# Side-chain replacements in a minibinder against NrdH-redoxin

The target is NrdH-redoxin from Micromonospora.

Target sequence: MTAKNLSHHDALVVYGTGWCPDVRRSRALLDRAGIAYTYVDLDEDEAATELVRRLQRGRRRIPTLLWPDGSLLVEPTDDQLRAHLNSCGDIGTRR

Starting binder sequence: SNNEDDYELIEKILKEIEELIASKGLTESEVIKIFEEAQKENGSKKSSLKIFKALYEKLKKMS

Folding the sequences together gives this model.
Amino acid sequence: MTAKNLSHHDALVVYGTGWCPDVRRSRALLDRAGIAYTYVDLDEDEAATELVRRLQRGRRRIPTLLWPDGSLLVEPTDDQLRAHLNSCGDIGTRR
Amino acid sequence: SNNEDDYELIEKILKEIEELIASKGLTESEVIKIFEEAQKENGSKKSSLKIFKALYEKLKKMS
Repeated sequence: MTAKNLSHHDALVVYGTGWCPDVRRSRALLDRAGIAYTYVDLDEDEAATELVRRLQRGRRRIPTLLWPDGSLLVEPTDDQLRAHLNSCGDIGTRR
Repeated sequence: SNNEDDYELIEKILKEIEELIASKGLTESEVIKIFEEAQKENGSKKSSLKIFKALYEKLKKMS
């Protein structure tokens, strides 16, 4: 049960731009898996863009996916995203 | 002053934020979560300087 330490709006947050193919692909995977998430459009959020760029060494690497437990994926492949979702799911015995 | 003065102030505060992150060993995810709180409390996405000042204060108060 990986949702144990959830905070406010206990859902995955996805940072991206709506037309980017990589962002669309990761969102489609999340949608098919039934994973709820909040989407932040960096083209509409100047402060978020500036922060993400600084944390990622001057790049907006998208999608950036942040889970409530603090785990983070940056520009994942579909296999990496699936593996992370499985580790958050009912495997449950490790962090 | 004008927008260019705000840009210089934003650059300064972001550099100070980076220094706090390093000295306190904060992760990217921790910083983003605190940023989201600062953004929510300060109302909108339109005033980067105000939001980053709030972020700085929150990070500085962390033990």

All structures and binding effects described here are computed predictions, and none has been measured.

## Helix 2 and its flanking contacts

The first variant is E28->V + K45->Y. In the starting binder, which serves as the parent, E28 lies against target L55 and L72 and hydrogen-bonds to Q56, while K45 rests on target D45. Predicted binding is essentially unchanged, and the parent stays. V28 keeps both leucine contacts, Y45 finds no steady partner, and binder L55 gains contact with target L51. The lost interactions may be minor or offset by this gain.

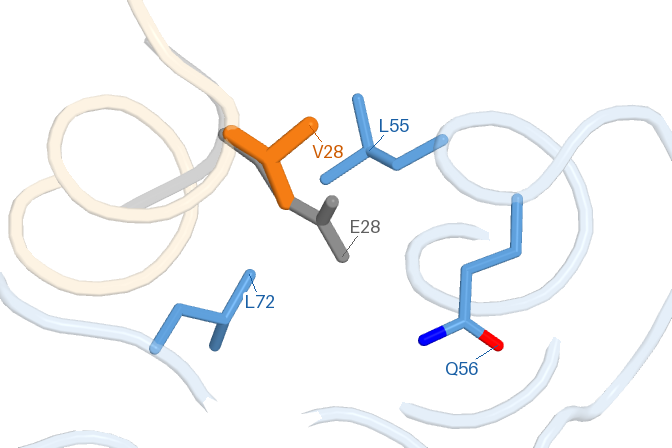
E28->V, with the old side chain in gray, the new one in orange and target L55, Q56 and L72 in blue. Dashes in these pictures mark polar contacts in a single prediction; a bond that most other predictions lack is treated as absent in the text.

I21->M + I32->V alters a residue that grazes target L55 and another, I32, that sits against target Y15, L55 and L66. The variant is a poorer predicted binder, with no reliably modelled pose. The shorter valine may underfill this hydrophobic patch, although M21 could also be responsible.

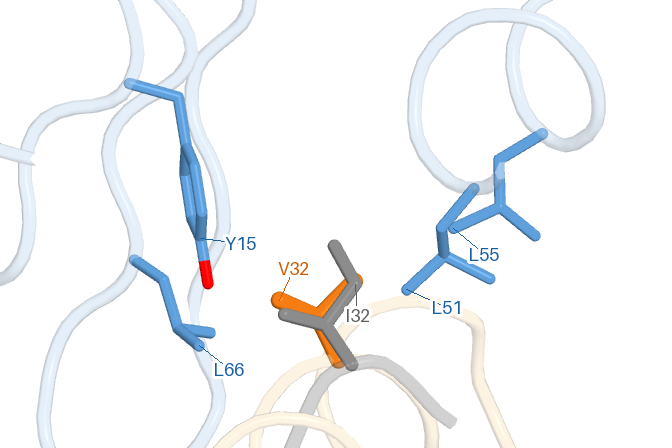
I32->V beside target Y15, L51, L55 and L66.

In E11->Q + F52->S, the residues replaced form a salt bridge from helix 1 to target R54 and an aromatic contact from helix 3 to target A47, E50 and L51. The result is a far poorer predicted binder that cannot be placed with confidence. Losing the charge, the broad nonpolar ring or both could explain this.

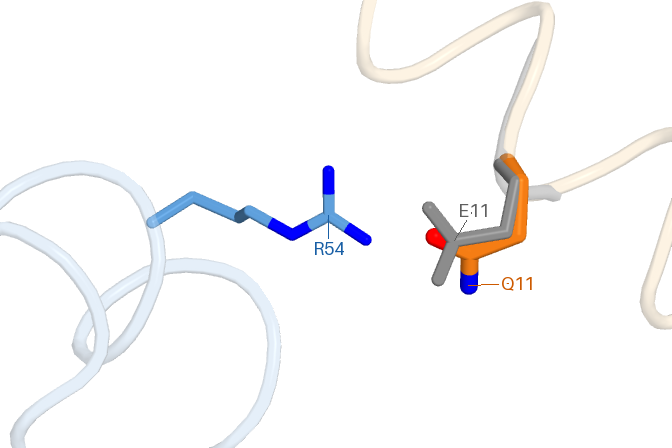
E11->Q near target R54, with the variant overlaid on the parent's pose.

Next comes E18->Q + E28->M + K33->L + F35->Q. Binder E18 pairs with target R54, E28 meets target L55, Q56 and L72, K33 touches target L66 and P68, and F35 covers target A47, A48 and L51. This combination makes a much poorer predicted binder of uncertain pose. A polar amide probably substitutes badly for the F35 ring, but the four effects cannot be separated.

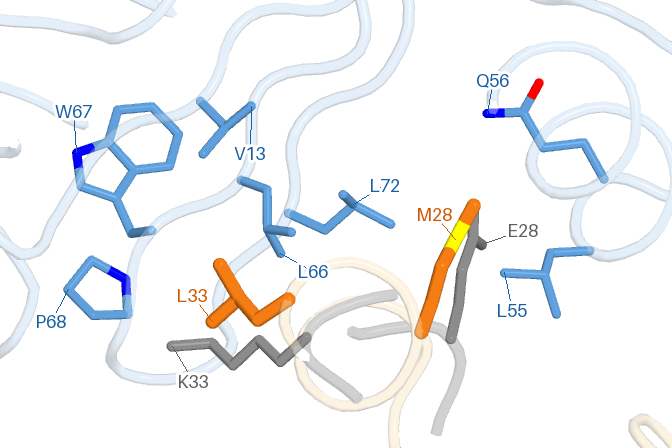
E28->M and K33->L with target residues including L55, Q56, L66, P68 and L72.

F35->V + F52->L replaces the two binder rings that share target A47 and L51. The variant is a far poorer predicted binder and has no dependable docking arrangement. Both new residues are nonpolar, which suggests that hydrophobicity alone is insufficient and that at least one site needs the size or flat face of a ring.

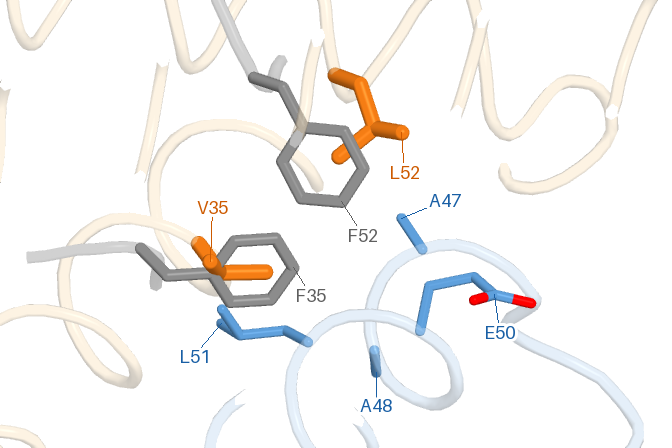
F35->V and F52->L beside target A47, A48, E50 and L51.

With E18->M + S29->G, the binder exchanges a salt-bridge partner of target R54 and a serine hydrogen-bonded to the backbone of target G70. A better predicted binder results and becomes the parent. M18 lies along target R54 and L55, while G29 only brushes target L66, G70 and L72. New backbone hydrogen bonds link binder K45 to target E46 and A47, and binder S47 to target E46. Glycine may let helix 2 settle differently, or methionine may add useful packing.

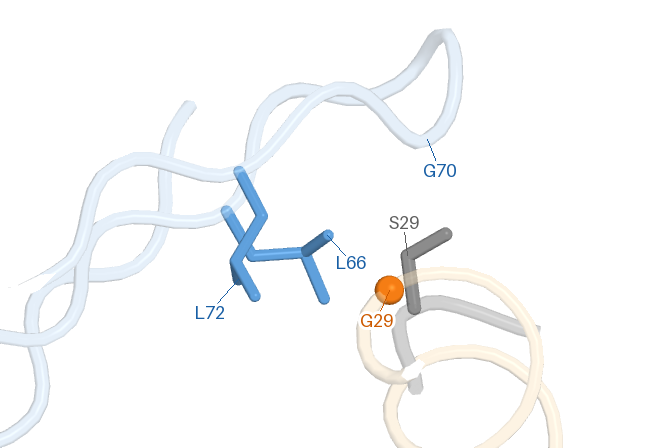
S29->G facing target L66, G70 and L72.

V31->I + K33->P acts within helix 2, where V31 now touches target L51 and L55, and K33 touches target L66. The pair yields a far poorer predicted binder. P33 still meets target L66, but I31 retains only target L55. Binder K45 loses its backbone hydrogen bonds, and binder L14 loses a contact with target E50. Proline lacks the amide hydrogen that a helix relies on, so distortion of helix 2 is a plausible cause.

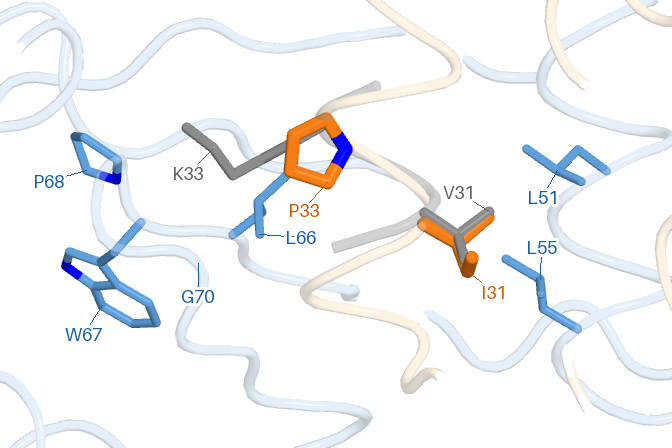
V31->I and K33->P with target residues including L51, L55, L66 and P68.

The single replacement I32->L changes the branching of the side chain facing target Y15, L55 and L66. It gives a better predicted binder and is carried forward. L32 keeps target Y15 and L55 but leaves L66, while binder K45 loses its backbone bonds and binder L14 parts from target E50. These contacts do not explain the gain, which may reflect leucine's greater preference for helices. The same K45 and L14 losses thus seem insufficient to explain the preceding result.

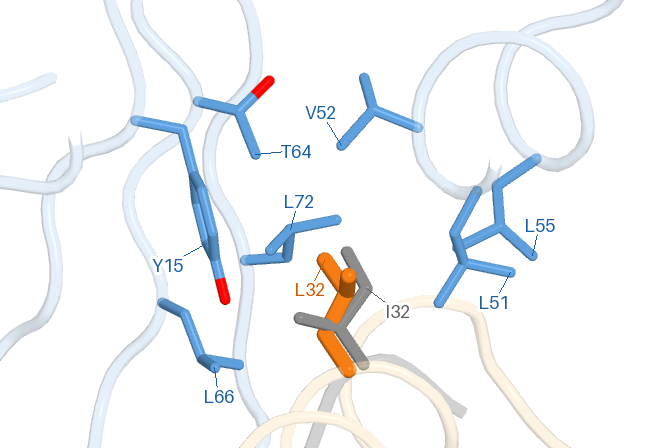
I32->L among target residues including Y15, L51, L55 and L66.

## The polar rim and adjoining hydrophobic surface

E11->K + E36->K + S48->A involves all three helices. E11 pairs with target R54 close to the like-charged E50, E36 hydrogen-bonds to target Y15, and S48 rests on target A47. The variant is a far poorer predicted binder, with no trustworthy pose. Lysine could repel R54 and cannot accept a hydrogen bond from Y15, so either charge reversal may contribute.

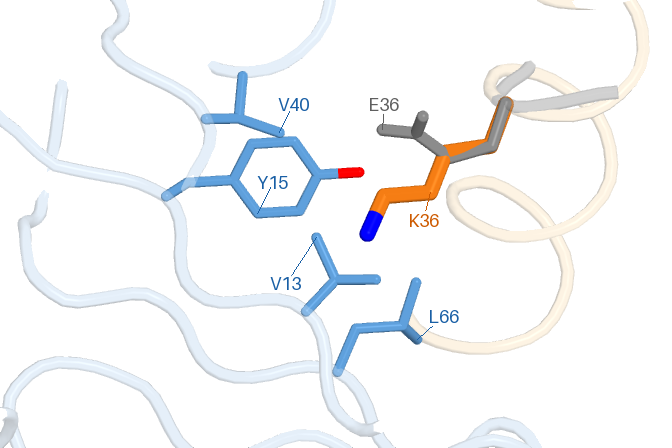
E36->K near target V13, Y15, V40 and L66, overlaid on the parent's pose.

In the parent, L14 leans on target R54, G29 skims the surface around target G70, and F35 covers target A47, A48 and L51. Changing them through L14->R + G29->Q + F35->A produces a much poorer predicted binder whose placement is unresolved. Each replacement has a possible cost: arginine faces another arginine, glutamine adds bulk near the target backbone, and alanine removes most of an aromatic contact.

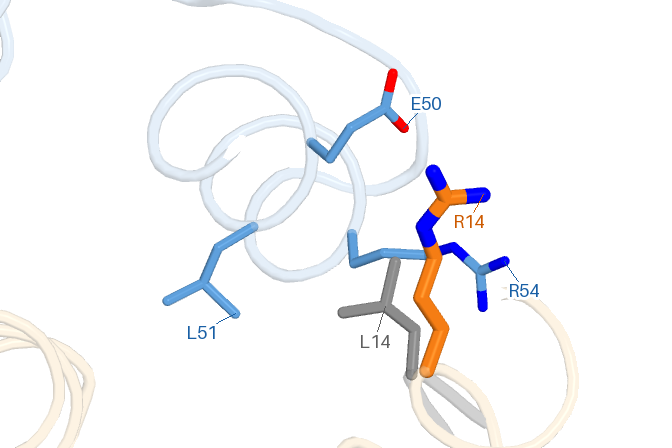
L14->R near target E50, L51 and R54, overlaid on the parent's pose.

L26->M + E28->M + K33->L + Q39->K combines a loop position lacking steady target contact with three on helix 2. E28 hydrogen-bonds to target Q56, K33 to the backbone of target P68, and Q39 to target D45. This variant is a better predicted binder and takes over as parent. M26 remains unengaged, M28 contacts target L55, Q56 and L72, L33 covers target L66, P68 and G70, and K39 forms a salt bridge with target D45. Target L51 trades binder V31 for L32. Nonpolar side chains on a largely nonpolar surface and the new charge pair may both help. Since M28 and L33 are accommodated here, their earlier poor showing more likely arose from F35->Q or E18->Q.

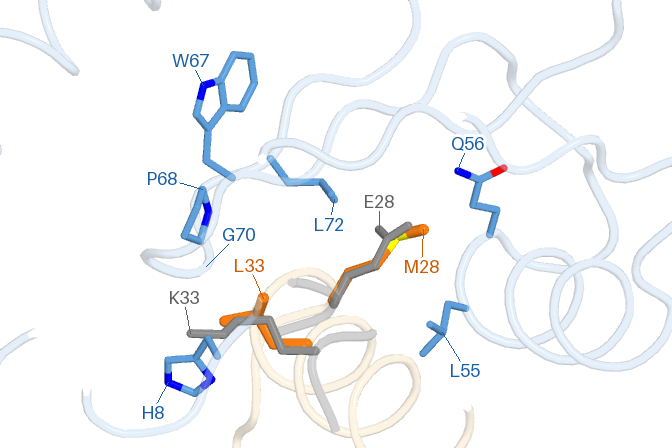
E28->M and K33->L with target residues including L55, Q56, P68, G70 and L72.

M18->E restores the original glutamate where methionine lies along target R54 and L55. The variant is neither a better nor a poorer predicted binder, so M18 stays. E18 regains the salt bridge but gives up the leucine contact, apparently an even trade. This hints that S29->G drove the earlier paired gain, although the parent has since changed.

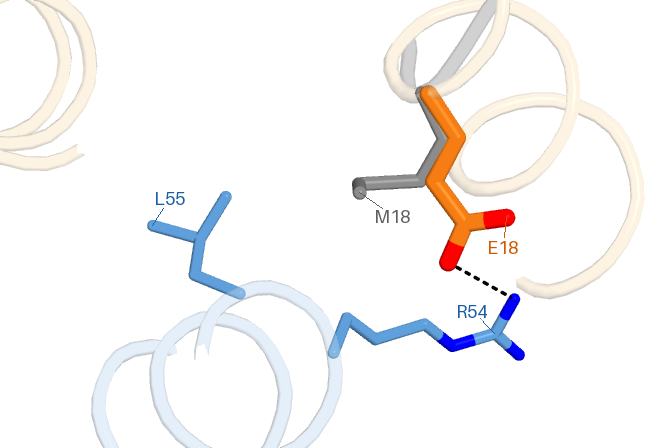
M18->E beside target R54 and L55.

Of the residues changed in D5->E + K40->R + F52->Y, only F52 steadily touches the target, at A47, E50 and L51. The outcome is a better predicted binder, and all three replacements are kept. Y52 rests on target A47 and hydrogen-bonds to its backbone, R40 reaches target H9, and E5 has no steady partner. Binder L32 leaves target L51. Tyrosine may help by adding a polar anchor while preserving the ring, but its share of the gain is not isolated.

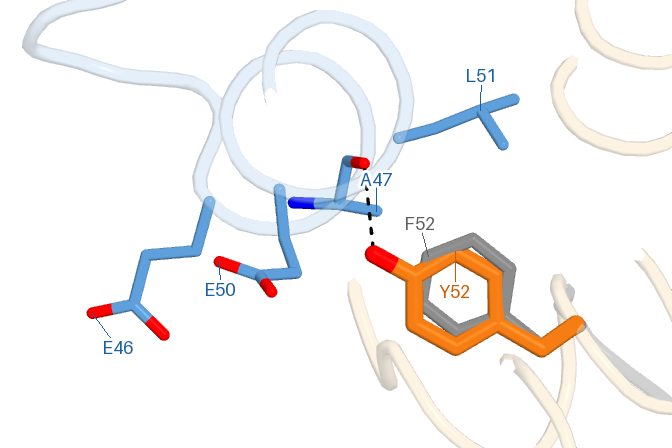
F52->Y beside target E46, A47, E50 and L51.

## Contacts with the target's strands and R54

M28->V + E36->T + E37->Y + L55->W follows. M28 contacts target L55, Q56 and L72, E36 bonds to target Y15, E37 has no steady partner, and binder L55 touches target L51. The variant proves a far poorer predicted binder, without a credible pose. Threonine may be too short to reach Y15, tryptophan may crowd the interface, and two new beta-branched residues may weaken helix 2.

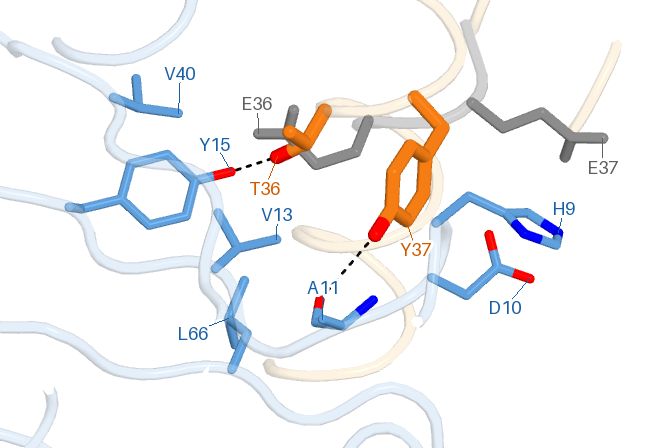
E36->T and E37->Y with target residues including H9, V13, Y15 and V40.

E11->Q, now alone, removes the charge that pairs with target R54. It gives a comparable predicted binder, and the parent is retained. Q11 hydrogen-bonds to R54, which seems an adequate substitute. The large loss with E11->Q + F52->S therefore probably came mainly from removing the ring.

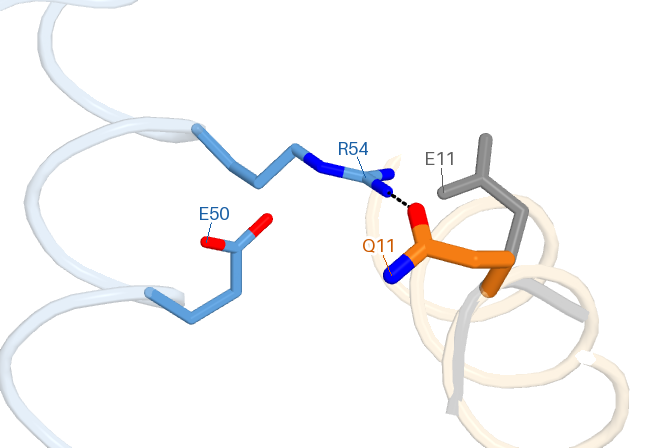
E11->Q beside target E50 and R54.

N2->T + L32->M + L33->F + E36->K changes a loop residue without steady contact and three facing the target's strands. L32 meets target Y15, L55 and L66, L33 meets target L66, P68 and G70, and E36 bonds to target Y15. Together the replacements make a far poorer predicted binder. M32 shifts from target L66 toward L51 and V52, F33 loses target G70, and K36 touches target V13 instead of Y15. T2 stays unengaged, and binder S48 leaves target A47. The missing Y15 bond and altered packing are both plausible causes.

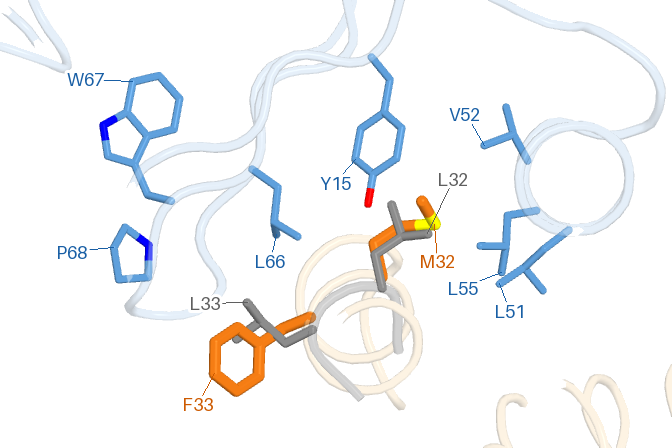
L32->M and L33->F with target residues including Y15, L51, V52, L66 and P68.

In L14->H + L33->I + E36->K + E37->R, the outgoing L14 rests on target E50 and R54, L33 covers target L66, P68 and G70, E36 bonds to target Y15, and E37 is unengaged. This is a poorer predicted binder. H14 hydrogen-bonds to target R54 and R37 finds no partner, while I33 loses target G70 and K36 again turns to target V13. Binder L32 also loses target Y15, supporting the inference that engagement of this tyrosine matters.

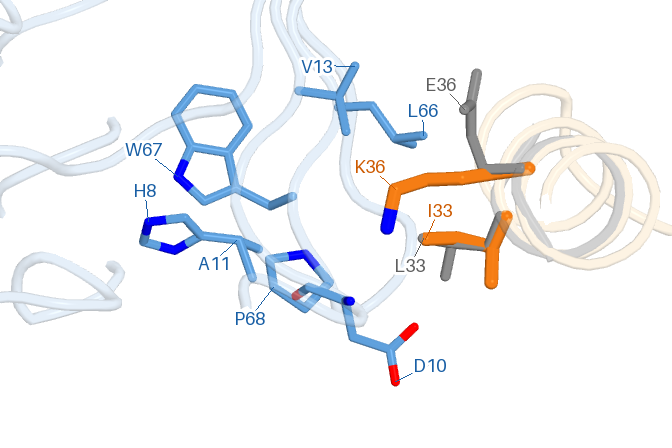
L33->I and E36->K with target residues including V13, L66 and P68.

E30->D shortens a helix 2 side chain that only grazes target G70. Predicted binding is about the same, and E30 remains. D30 makes the same marginal contact with the same charge, which probably explains the lack of effect.

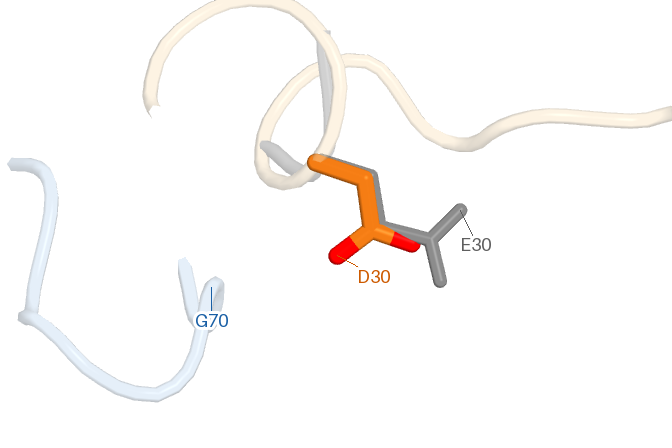
E30->D beside target G70.

## The interface as a whole

The best design carries D5->E + E18->M + L26->M + E28->M + S29->G + I32->L + K33->L + Q39->K + K40->R + F52->Y. It is a far better predicted binder than the starting design, with a confidently modelled interface.

Final binder sequence: SNNEEDYELIEKILKEIMELIASKGMTMGEVLLIFEEAKRENGSKKSSLKIYKALYEKLKKMS

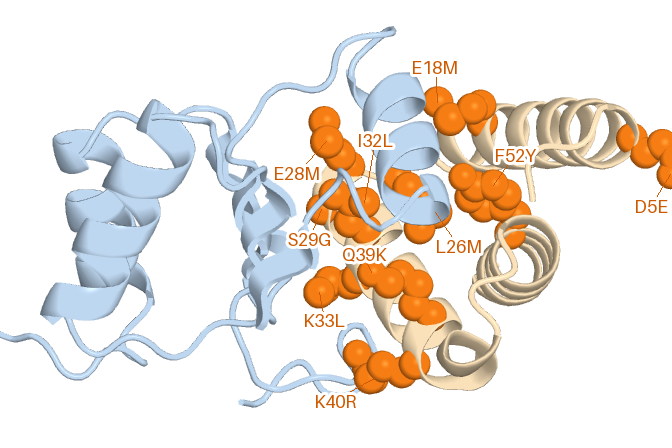
The final complex, with the target in pale blue, the binder in pale orange and side chains that differ from the start as orange spheres.

The predictions favor an intact helix 2 that presents a nonpolar face to target Y15, L55, L66, P68 and L72. Leucine at binder position 32 is the only individually demonstrated improvement. M28, G29 and L33 are supported as parts of combinations, as are K39 opposite target D45 and R40 beside target H9.

They also favor aromatic side chains at binder positions 35 and 52, around target A47 and L51, with phenylalanine at the first and tyrosine at the second, and glutamate at position 36 to engage target Y15. Every variant lacking either ring or E36 is a poorer predicted binder, although each carries other replacements too. Contacts with target R54 appear more forgiving, with glutamate or glutamine serving at binder position 11 and methionine or glutamate at 18.

The changes to avoid, on this computed evidence, are smaller nonaromatic residues at binder positions 35 and 52, lysine or threonine at 36, and proline within helix 2. Departures from leucine at 32 and 33 also warrant caution, since side-chain shape appears to matter there as well as hydrophobicity.